The target was a DUF5675 domain-containing protein. Its binding site lay across several β-strands and adjoining loops, including the C-terminal tail, and presented a mixture of aromatic, aliphatic and polar side chains.

Target sequence: MDLTVLRYSSGADSTLGLLYMDRKFACYTLEDEHREKKVYGETRIPAGRYRVVLRTVGSHHERYKQKFPEFHKGMLHITNVPNFTDILIHIGNTDDDTAGCLLVGESSYSNVNQPGRINSSTVAYKRIYPIIVSALEKGDEVWISYLDEVNFE

Starting 68-residue minibinder: SVMEKLFKRMRELMLERKKELVKEGIVSENVKPQFAYFPYGDNEFLVAVVFATKQGKNIHKDYEVKIN

Here is the predicted structure of the unmutated complex.
Amino acid sequence: MDLTVLRYSSGADSTLGLLYMDRKFACYTLEDEHREKKVYGETRIPAGRYRVVLRTVGSHHERYKQKFPEFHKGMLHITNVPNFTDILIHIGNTDDDTAGCLLVGESSYSNVNQPGRINSSTVAYKRIYPIIVSALEKGDEVWISYLDEVNFE
Amino acid sequence: SVMEKLFKRMRELMLERKKELVKEGIVSENVKPQFAYFPYGDNEFLVAVVFATKQGKNIHKDYEVKIN
Repeated sequence: MDLTVLRYSSGADSTLGLLYMDRKFACYTLEDEHREKKVYGETRIPAGRYRVVLRTVGSHHERYKQKFPEFHKGMLHITNVPNFTDILIHIGNTDDDTAGCLLVGESSYSNVNQPGRINSSTVAYKRIYPIIVSALEKGDEVWISYLDEVNFE
Repeated sequence: SVMEKLFKRMRELMLERKKELVKEGIVSENVKPQFAYFPYGDNEFLVAVVFATKQGKNIHKDYEVKIN
């Protein structure tokens, strides 16, 4: 299974994107902004292709296990990201304590002149999570690719 | 090159879509378009064109593009 995050807008406080499962649009995404330690770069994780696995440790895992006991089997962990740890796909609309994590939502709002946001994150997460986990449970590798914005003059 | 043809096609799709959305009153004439693409076959691409509505909601349309 190939996931694709198509970034389309880098704002002061967020990065907005589109998530595709193989070739099908799935949902909107939001990532964090630049961190000072990423001087001359973006605060979001670098563009690249990363493996997705289940993670069954940490505070997000324990919280989701309690909140969603009927379907939660672990957090979706984006691994081998240079200089980043604990990069997860998870619920949030504008929560900014995620430091490079991928938030998912059913709708997206512009970050050109204001902080961006996504809405209905829990709805989107509950829809996409079982699809990704089903692929992992079948023994398929799941990969996520991040693609940066295109600029035209 | 394939990439030059792709970018030309992306600009054409954007302009056509913008005209439609402006005519329908959904976006402003001066809205900044946003683009993304990824390859998924032999010179085949998915192209996404994104606009913010007057209310600030993002809307997108996907196009399947083949460059010959």

All structures and binding effects described here were predicted by computation, and none was measured experimentally.

In the starting model, Phe7, Met10 and Arg11 of the binder's first helix gathered with Phe35 around target Phe152. Binder strands 1 and 2 covered target Leu6, Tyr8 and Tyr20, while strand 3 paired with the target backbone at Ser108 and Ser110. Each round introduced one or two substitutions into the best binder so far, the incumbent, and these were carried forward only if the variant ranked higher.

Round 1 combined Val50→Leu and Asp62→Ser, and the variant was predicted to bind on par with the starting design. On strand 2, Leu50 kept the contact with target Tyr8 and also reached Leu18. On strand 3, Ser62 retained the hydrogen bond to target Tyr20 but no longer packed against it. A new salt bridge from binder Glu64 to target Arg23 brought no evident net benefit.

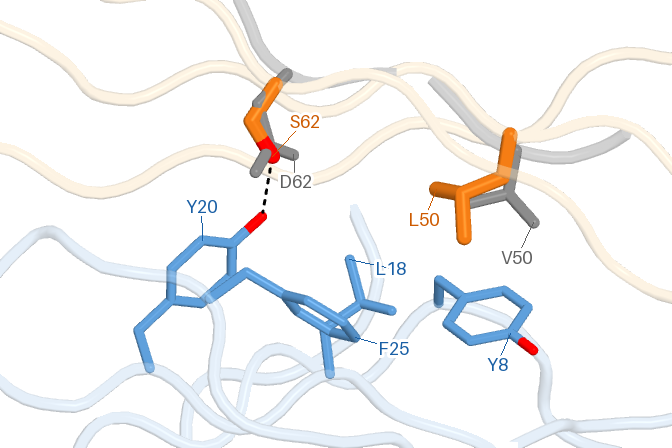
Val50→Leu and Asp62→Ser, with old side chains in gray, new ones in orange, and target Tyr8, Leu18, Tyr20 and Phe25 in blue. These views use one predicted model apiece and draw its polar contacts as dashes; only those that persist from model to model count as bonds in the text.

In the Arg11→Gln and His60→Asn variant of round 2, the modelled interaction with the target was preserved. Gln11 lay against target Phe152 as arginine had, suggesting that this helix contact needed no charge. Asn60, on strand 3, kept the hydrogen bond to target Tyr28 and the contact with Leu18, while its aromatic packing partner changed from Phe25 to Tyr28.

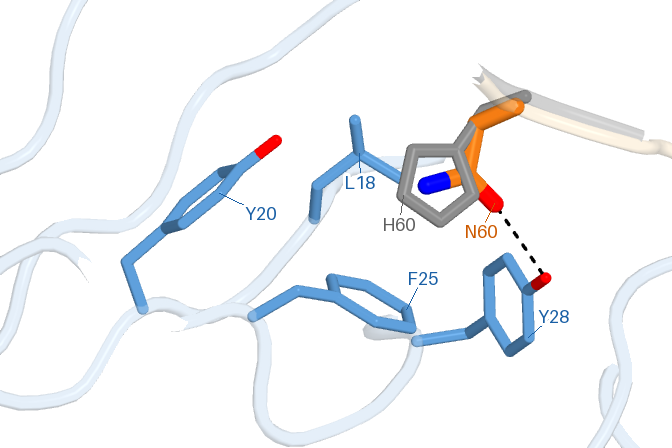
His60→Asn beside target Leu18, Tyr20, Phe25 and Tyr28.

Round 3 introduced Tyr40→Ile and Gly56→Asn, a pair computed to be probably tighter than the incumbent. Ile40, on strand 1, still rested on target Arg23 and added a hydrogen bond to it from the backbone. Gly56 had offered only backbone pairing with target Ser110. Asparagine kept that pairing, packed against the serine, and hydrogen-bonded to its backbone and to target Gln114, plausibly securing strand 3. Both substitutions were carried forward, their separate contributions unresolved.

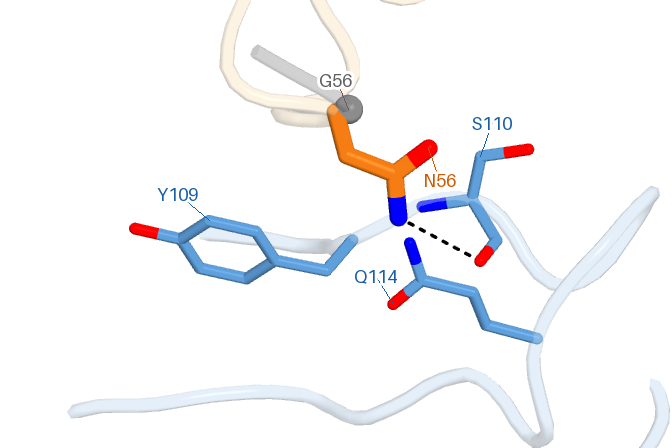
Gly56→Asn with target Tyr109, Ser110 and Gln114.

In round 4, there was reason to expect that Phe35→Tyr with Val50→Phe made binding much weaker. Tyr35 stayed on target Phe152, and Phe50 touched target Tyr8 and Leu18, while binder Asn56 lost its bond to target Gln114. Leucine at position 50 had reached the same two residues without a net penalty, so the rigid ring may have been too bulky, although this pair alone could not establish that.

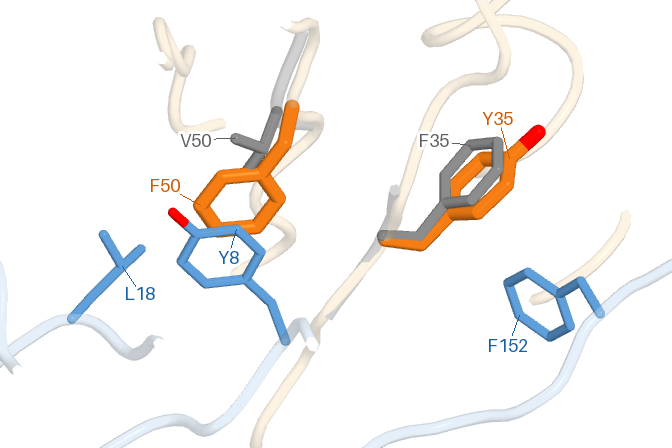
Phe35→Tyr and Val50→Phe with target Tyr8, Leu18 and Phe152.

The Gln34→Ile and Ala36→Phe form of round 5 was predicted to perform far worse than the incumbent. Both positions lay on strand 1, where isoleucine could not replace glutamine's hydrogen bond to target Ser9. Ala36 had touched only target Leu6, whereas phenylalanine also met Arg7, Tyr8, Glu149 and Val150. Binder Tyr37 lost its hold on target Val150, and Asn56 some of its hold on target Ser110, suggesting that the ring displaced other parts of the interface.

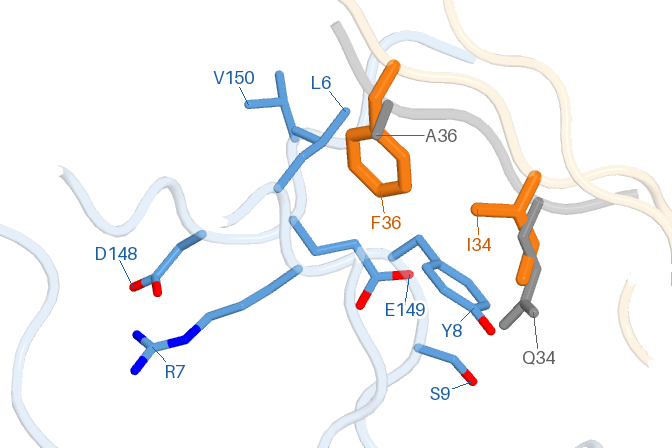
Ala36→Phe and Gln34→Ile with target Leu6 to Ser9 and Asp148 to Val150.

Round 6 tested Glu44→Tyr and Asp62→Glu, and binding was expected to match the incumbent's. Position 44, on strand 2, only grazed target Arg23 with either side chain. Glu62 reproduced the packing and hydrogen bond that aspartate had made with target Tyr20, so the extra methylene was apparently accommodated.

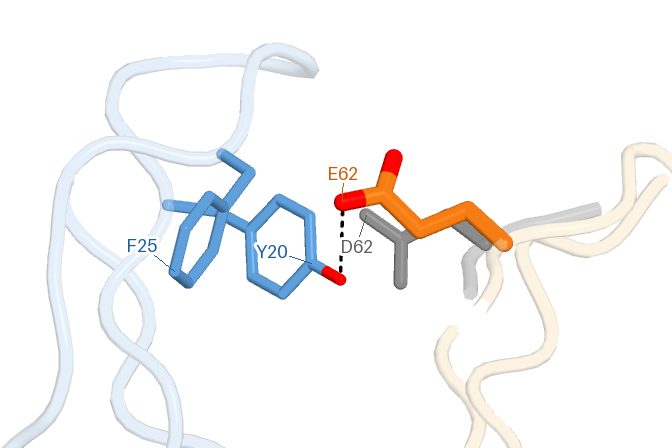
Asp62→Glu beside target Tyr20 and Phe25.

With Phe35→Ala and Lys57→Leu in round 7, the predicted interaction was greatly weakened. In the incumbent, Phe35 lay against target Phe152, and Lys57, on strand 3, against target Tyr109. The variant could not be placed reliably on the target, leaving its contacts unknown. Removal of the aromatic ring was one plausible cause, but the change at position 57 could equally have contributed.

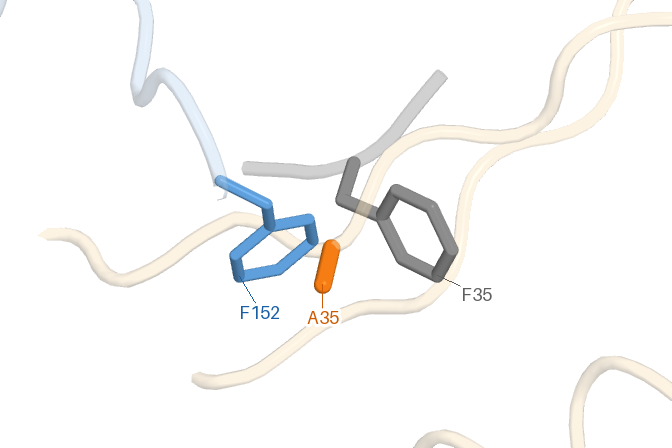
Phe35→Ala near target Phe152, with the variant superimposed on the earlier design's pose.

Round 8 paired Val50→Ile with Lys57→Leu, which was computed to be probably far looser than the incumbent. Again no dependable binding orientation emerged, so the fate of the contacts with target Tyr8 and Tyr109 was unclear. Leu57 was common to this round and the preceding one, which cast suspicion on it without isolating its effect.

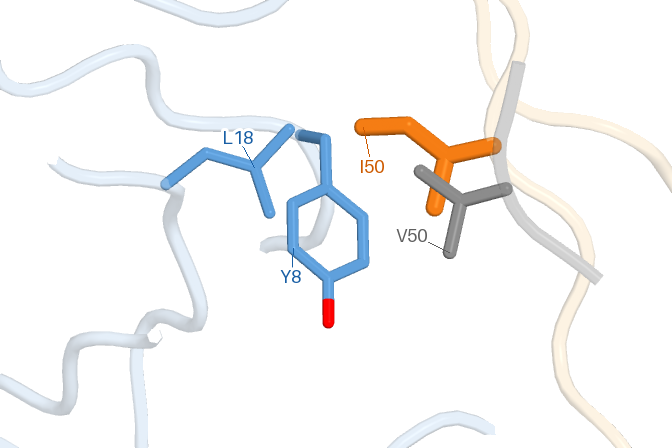
Val50→Ile near target Tyr8 and Leu18, with the variant superimposed on the earlier design's pose.

As for Phe38→Met with Val50→Ile, tested in round 9, the modelled binder held the target more tightly. Met38, on strand 1, retained the contacts with target Thr4, Leu6 and Tyr20 and exchanged Leu147 for Arg23. Ile50 extended valine's packing from target Tyr8 to Leu18. A flexible chain and one added carbon may together have fitted this largely hydrophobic surface better. Both entered the incumbent, and isoleucine became a less likely explanation for round 8.

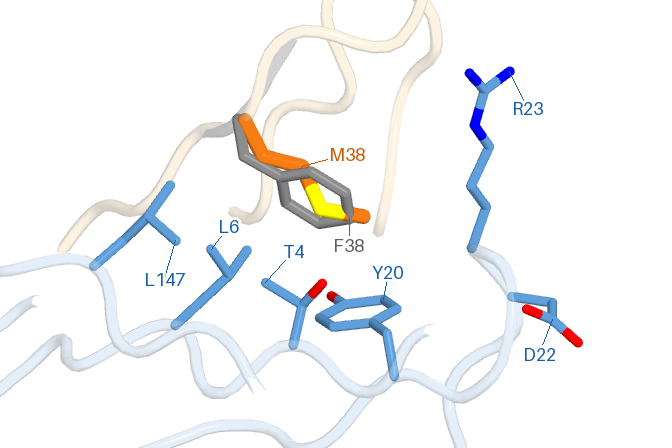
Phe38→Met among target Thr4, Leu6, Tyr20, Asp22, Arg23 and Leu147.

Round 10 gave reason to expect that Asn58→Val, on its own, made binding stronger. Valine gave up the side-chain hydrogen bonds to target Tyr8 and Ser108, along with the packing on Tyr8. It kept the backbone pairing with Ser108 and the contacts along target Ser108 to Ser110. Because β-branched residues favor extended conformations, valine may have steadied strand 3, and it would also cost less than an amide to remove from water. Val58 was retained.

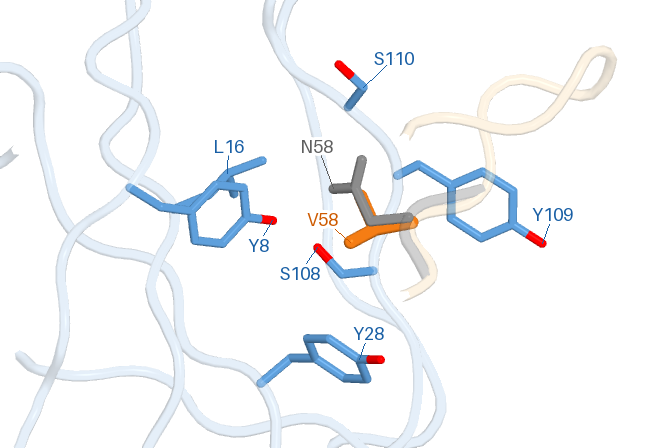
Asn58→Val with target Tyr8, Leu16, Tyr28 and Ser108 to Ser110.

The Gln34→Thr and His60→Leu form of round 11 performed on a par with the incumbent in the predictions. Thr34 lost the hydrogen bonds to target Ser9 and the Tyr8 backbone. Leu60 lost the bond to target Tyr28 but still packed against Leu18, Phe25 and Tyr28. Either those bonds mattered little, or new salt bridges from binder Glu44 and Glu64 to target Arg23 compensated.

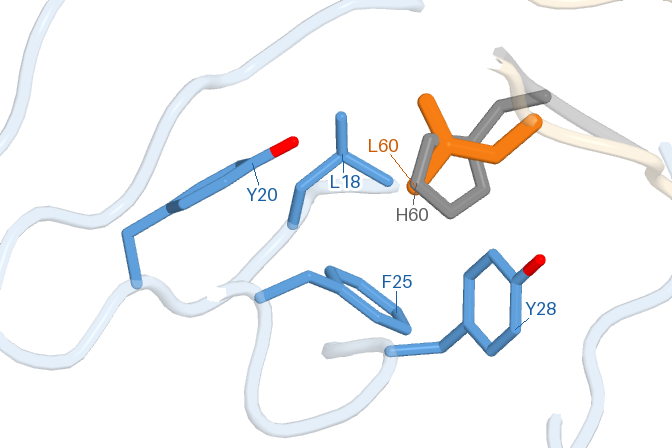
His60→Leu beside target Leu18, Tyr20, Phe25 and Tyr28.

In round 12, the Phe7→Met and Ile40→Thr variant was expected to bind about as well as the incumbent. Met7 took over the helix's contacts with target Val150 and Phe152. Thr40 preserved both the packing on target Arg23 and the backbone hydrogen bond to it, an interaction that requires no particular side-chain group.

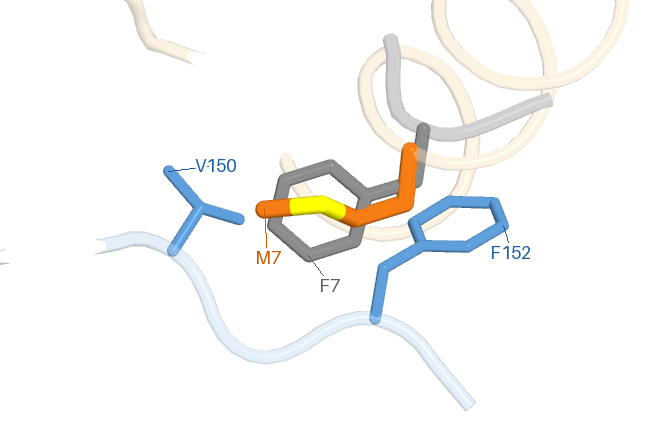
Phe7→Met with target Val150 and Phe152.

In the Ala36→Trp and Val58→Phe variant of round 13, the computed interaction was severely weakened. Trp36 spread beyond target Leu6 to Tyr8, Leu147, Asp148 and Val150 and hydrogen-bonded to the target backbone. Phe58 newly reached target Tyr8, Ser9 and Leu16. However, binder Met38 parted from target Leu6 and Arg23, and binder Phe7 from target Val150. As in round 5, a large residue at position 36 accompanied losses elsewhere, consistent with crowding, though either ring could have been responsible.

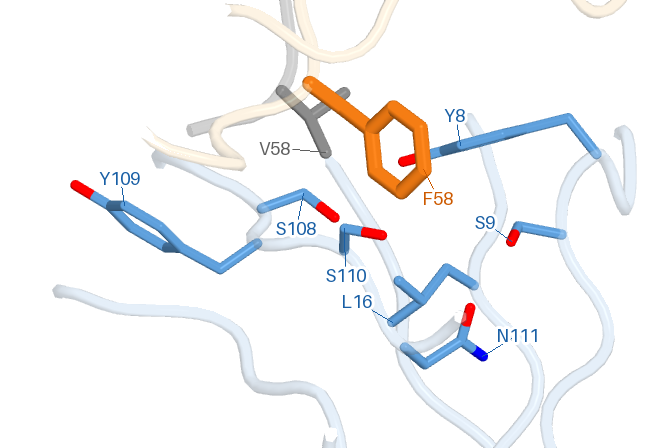
Val58→Phe with target Tyr8, Ser9, Leu16 and Ser108 to Asn111.

Round 14 brought Lys57→Tyr and His60→Ile, and predicted binding was probably indistinguishable from the incumbent's. Tyr57 kept the packing on target Tyr109 and added a hydrogen bond to it. Ile60 held target Leu18 and Phe25 but lost Tyr28, which bonded instead to the backbone of binder Val58. These gains and losses may have balanced.

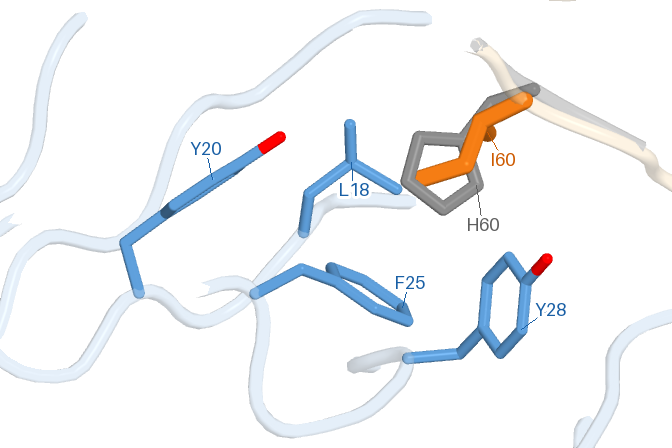
His60→Ile beside target Leu18, Tyr20, Phe25 and Tyr28.

With Gln34→Tyr and Lys57→Val in round 15, the modelled variant bound much like the incumbent. Tyr34 replaced glutamine's hydrogen bonding with packing across target Tyr8 and Ser9, and Val57 stayed against target Tyr109. Since tyrosine and valine were both tolerated at position 57, loss of lysine's charge seemed insufficient to explain the Leu57 variants, for which the contacts offered no answer.

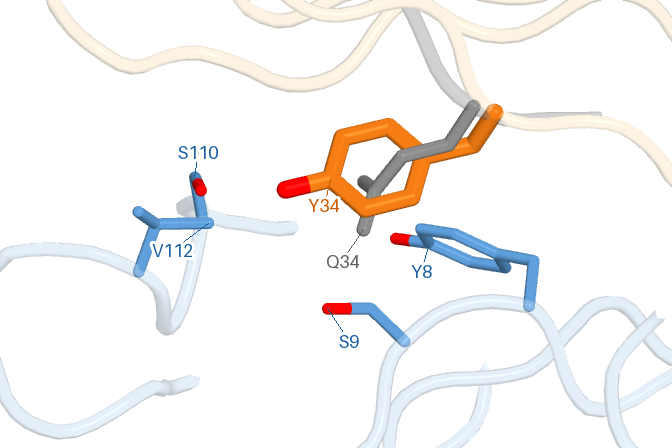
Gln34→Tyr with target Tyr8, Ser9, Ser110 and Val112.

Round 16 restored two starting residues through Ile50→Val and Val58→Asn, and binding was expected to be weaker. Val50 no longer reached target Leu18. Asn58 recovered its hydrogen bonds to target Tyr8 and Ser108, but the side chain of binder Asn56 disengaged from target Ser110. The result agreed with round 10, where those extra polar contacts had also accompanied the lower ranking.

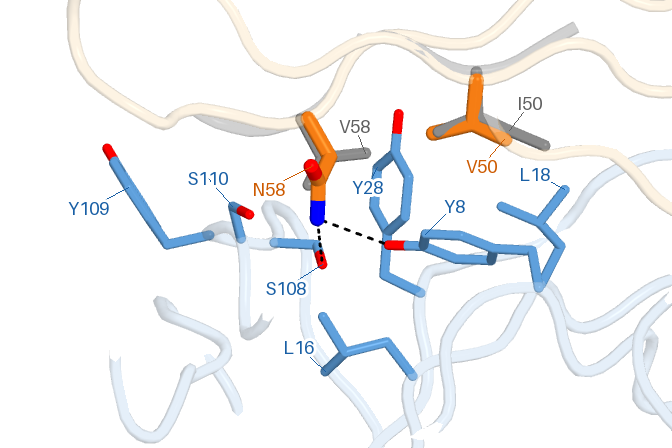
Val58→Asn and Ile50→Val with target Tyr8, Leu16, Leu18, Tyr28 and Ser108 to Ser110.

The Asn56→Gly and Val58→Asn form of round 17 was predicted to perform worse than the incumbent. Backbone pairing with target Ser108 and Ser110 survived, but glycine lacked asparagine's additional contacts with Ser110 and probably made the strand more flexible. Asn58 regained its side-chain hydrogen bonds, but since it had already ranked below valine, the decline could not be assigned to position 56.

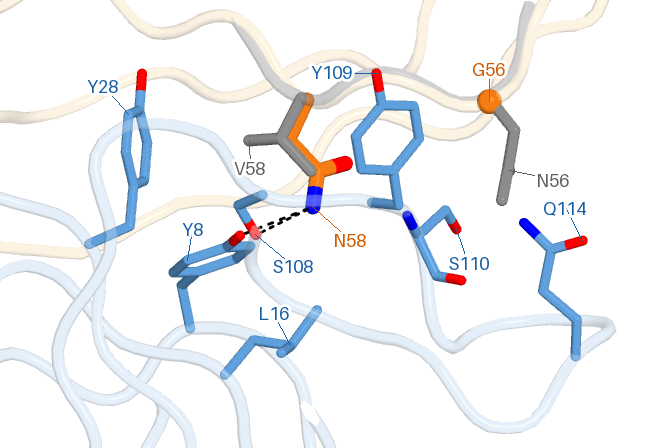
Val58→Asn and Asn56→Gly with target Tyr8, Leu16, Tyr28, Ser108 to Ser110 and Gln114.

In round 18, the Ile40→Tyr and Ala48→Ile variant was expected to show binding comparable to the incumbent's. Tyr40 maintained both interactions with target Arg23, hinting that Asn56 had mattered more than Ile40 in round 3. On strand 2, Ile48 packed against target Leu18 and Tyr20, which alanine had scarcely reached. Binder His60 lost its own contact with Leu18, perhaps offsetting the gain.

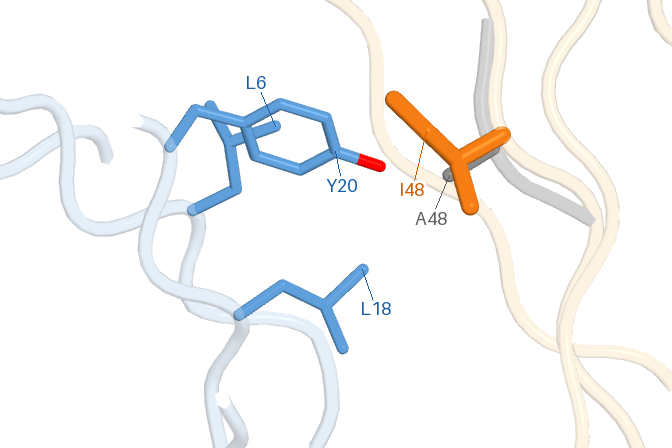
Ala48→Ile with target Leu6, Leu18 and Tyr20.

In round 19, Phe35→Tyr alone preserved the predicted interaction. The ring remained against target Phe152, and the added hydroxyl appeared harmless. This pointed to Phe50 as the likelier source of the large loss in round 4, although the incumbent had changed in between.

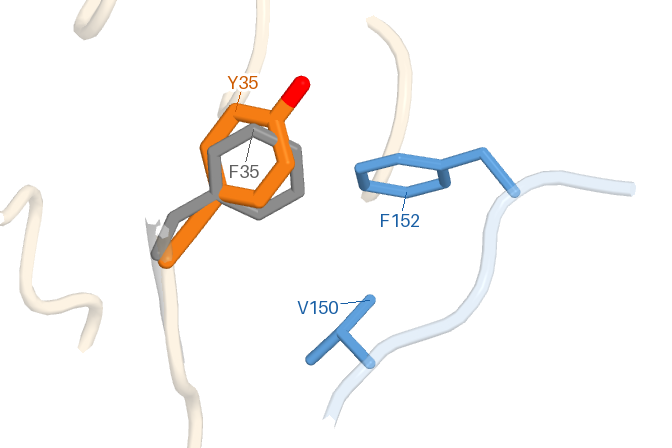
Phe35→Tyr with target Val150 and Phe152.

The best design overall was the incumbent established in round 10. It carried Phe38→Met, Tyr40→Ile, Val50→Ile, Gly56→Asn and Asn58→Val, had a confidently modelled interface, and ranked far above the starting design in predicted binding.

Final sequence: SVMEKLFKRMRELMLERKKELVKEGIVSENVKPQFAYMPIGDNEFLVAVIFATKQNKVIHKDYEVKIN

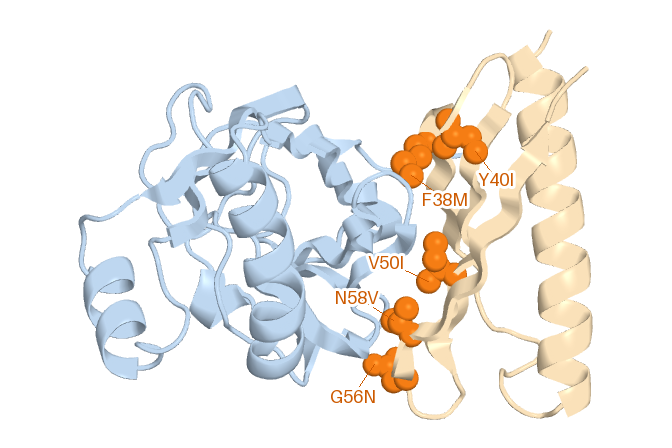
The final complex, with the target in pale blue, the binder in pale orange, and side chains differing from the start as orange spheres.

Taken together, the predictions favored a binder whose third strand paired with target Ser108 and Ser110, with valine at position 58 and, less certainly, asparagine at 56. Over target Leu6, Tyr8, Leu18 and Tyr20, they favored medium-sized hydrophobic side chains, namely Met38 and Ile50 in combination, alongside a small Ala36. The best designs also kept an aromatic residue at position 35 and hydrophobic helix residues around target Phe152, together with a hydrogen-bonding partner for target Tyr20 at position 62.

Binder positions 34, 40 and 60 accepted both polar and nonpolar side chains. The choices to avoid, all inferred from paired substitutions, were large aromatic residues at 36 and 50, leucine at 57, and possibly phenylalanine at 58 or alanine at 35. On this target, predicted binding appeared to benefit more from side chains that suited the strand and fitted the available space than from added bulk or hydrogen bonds alone.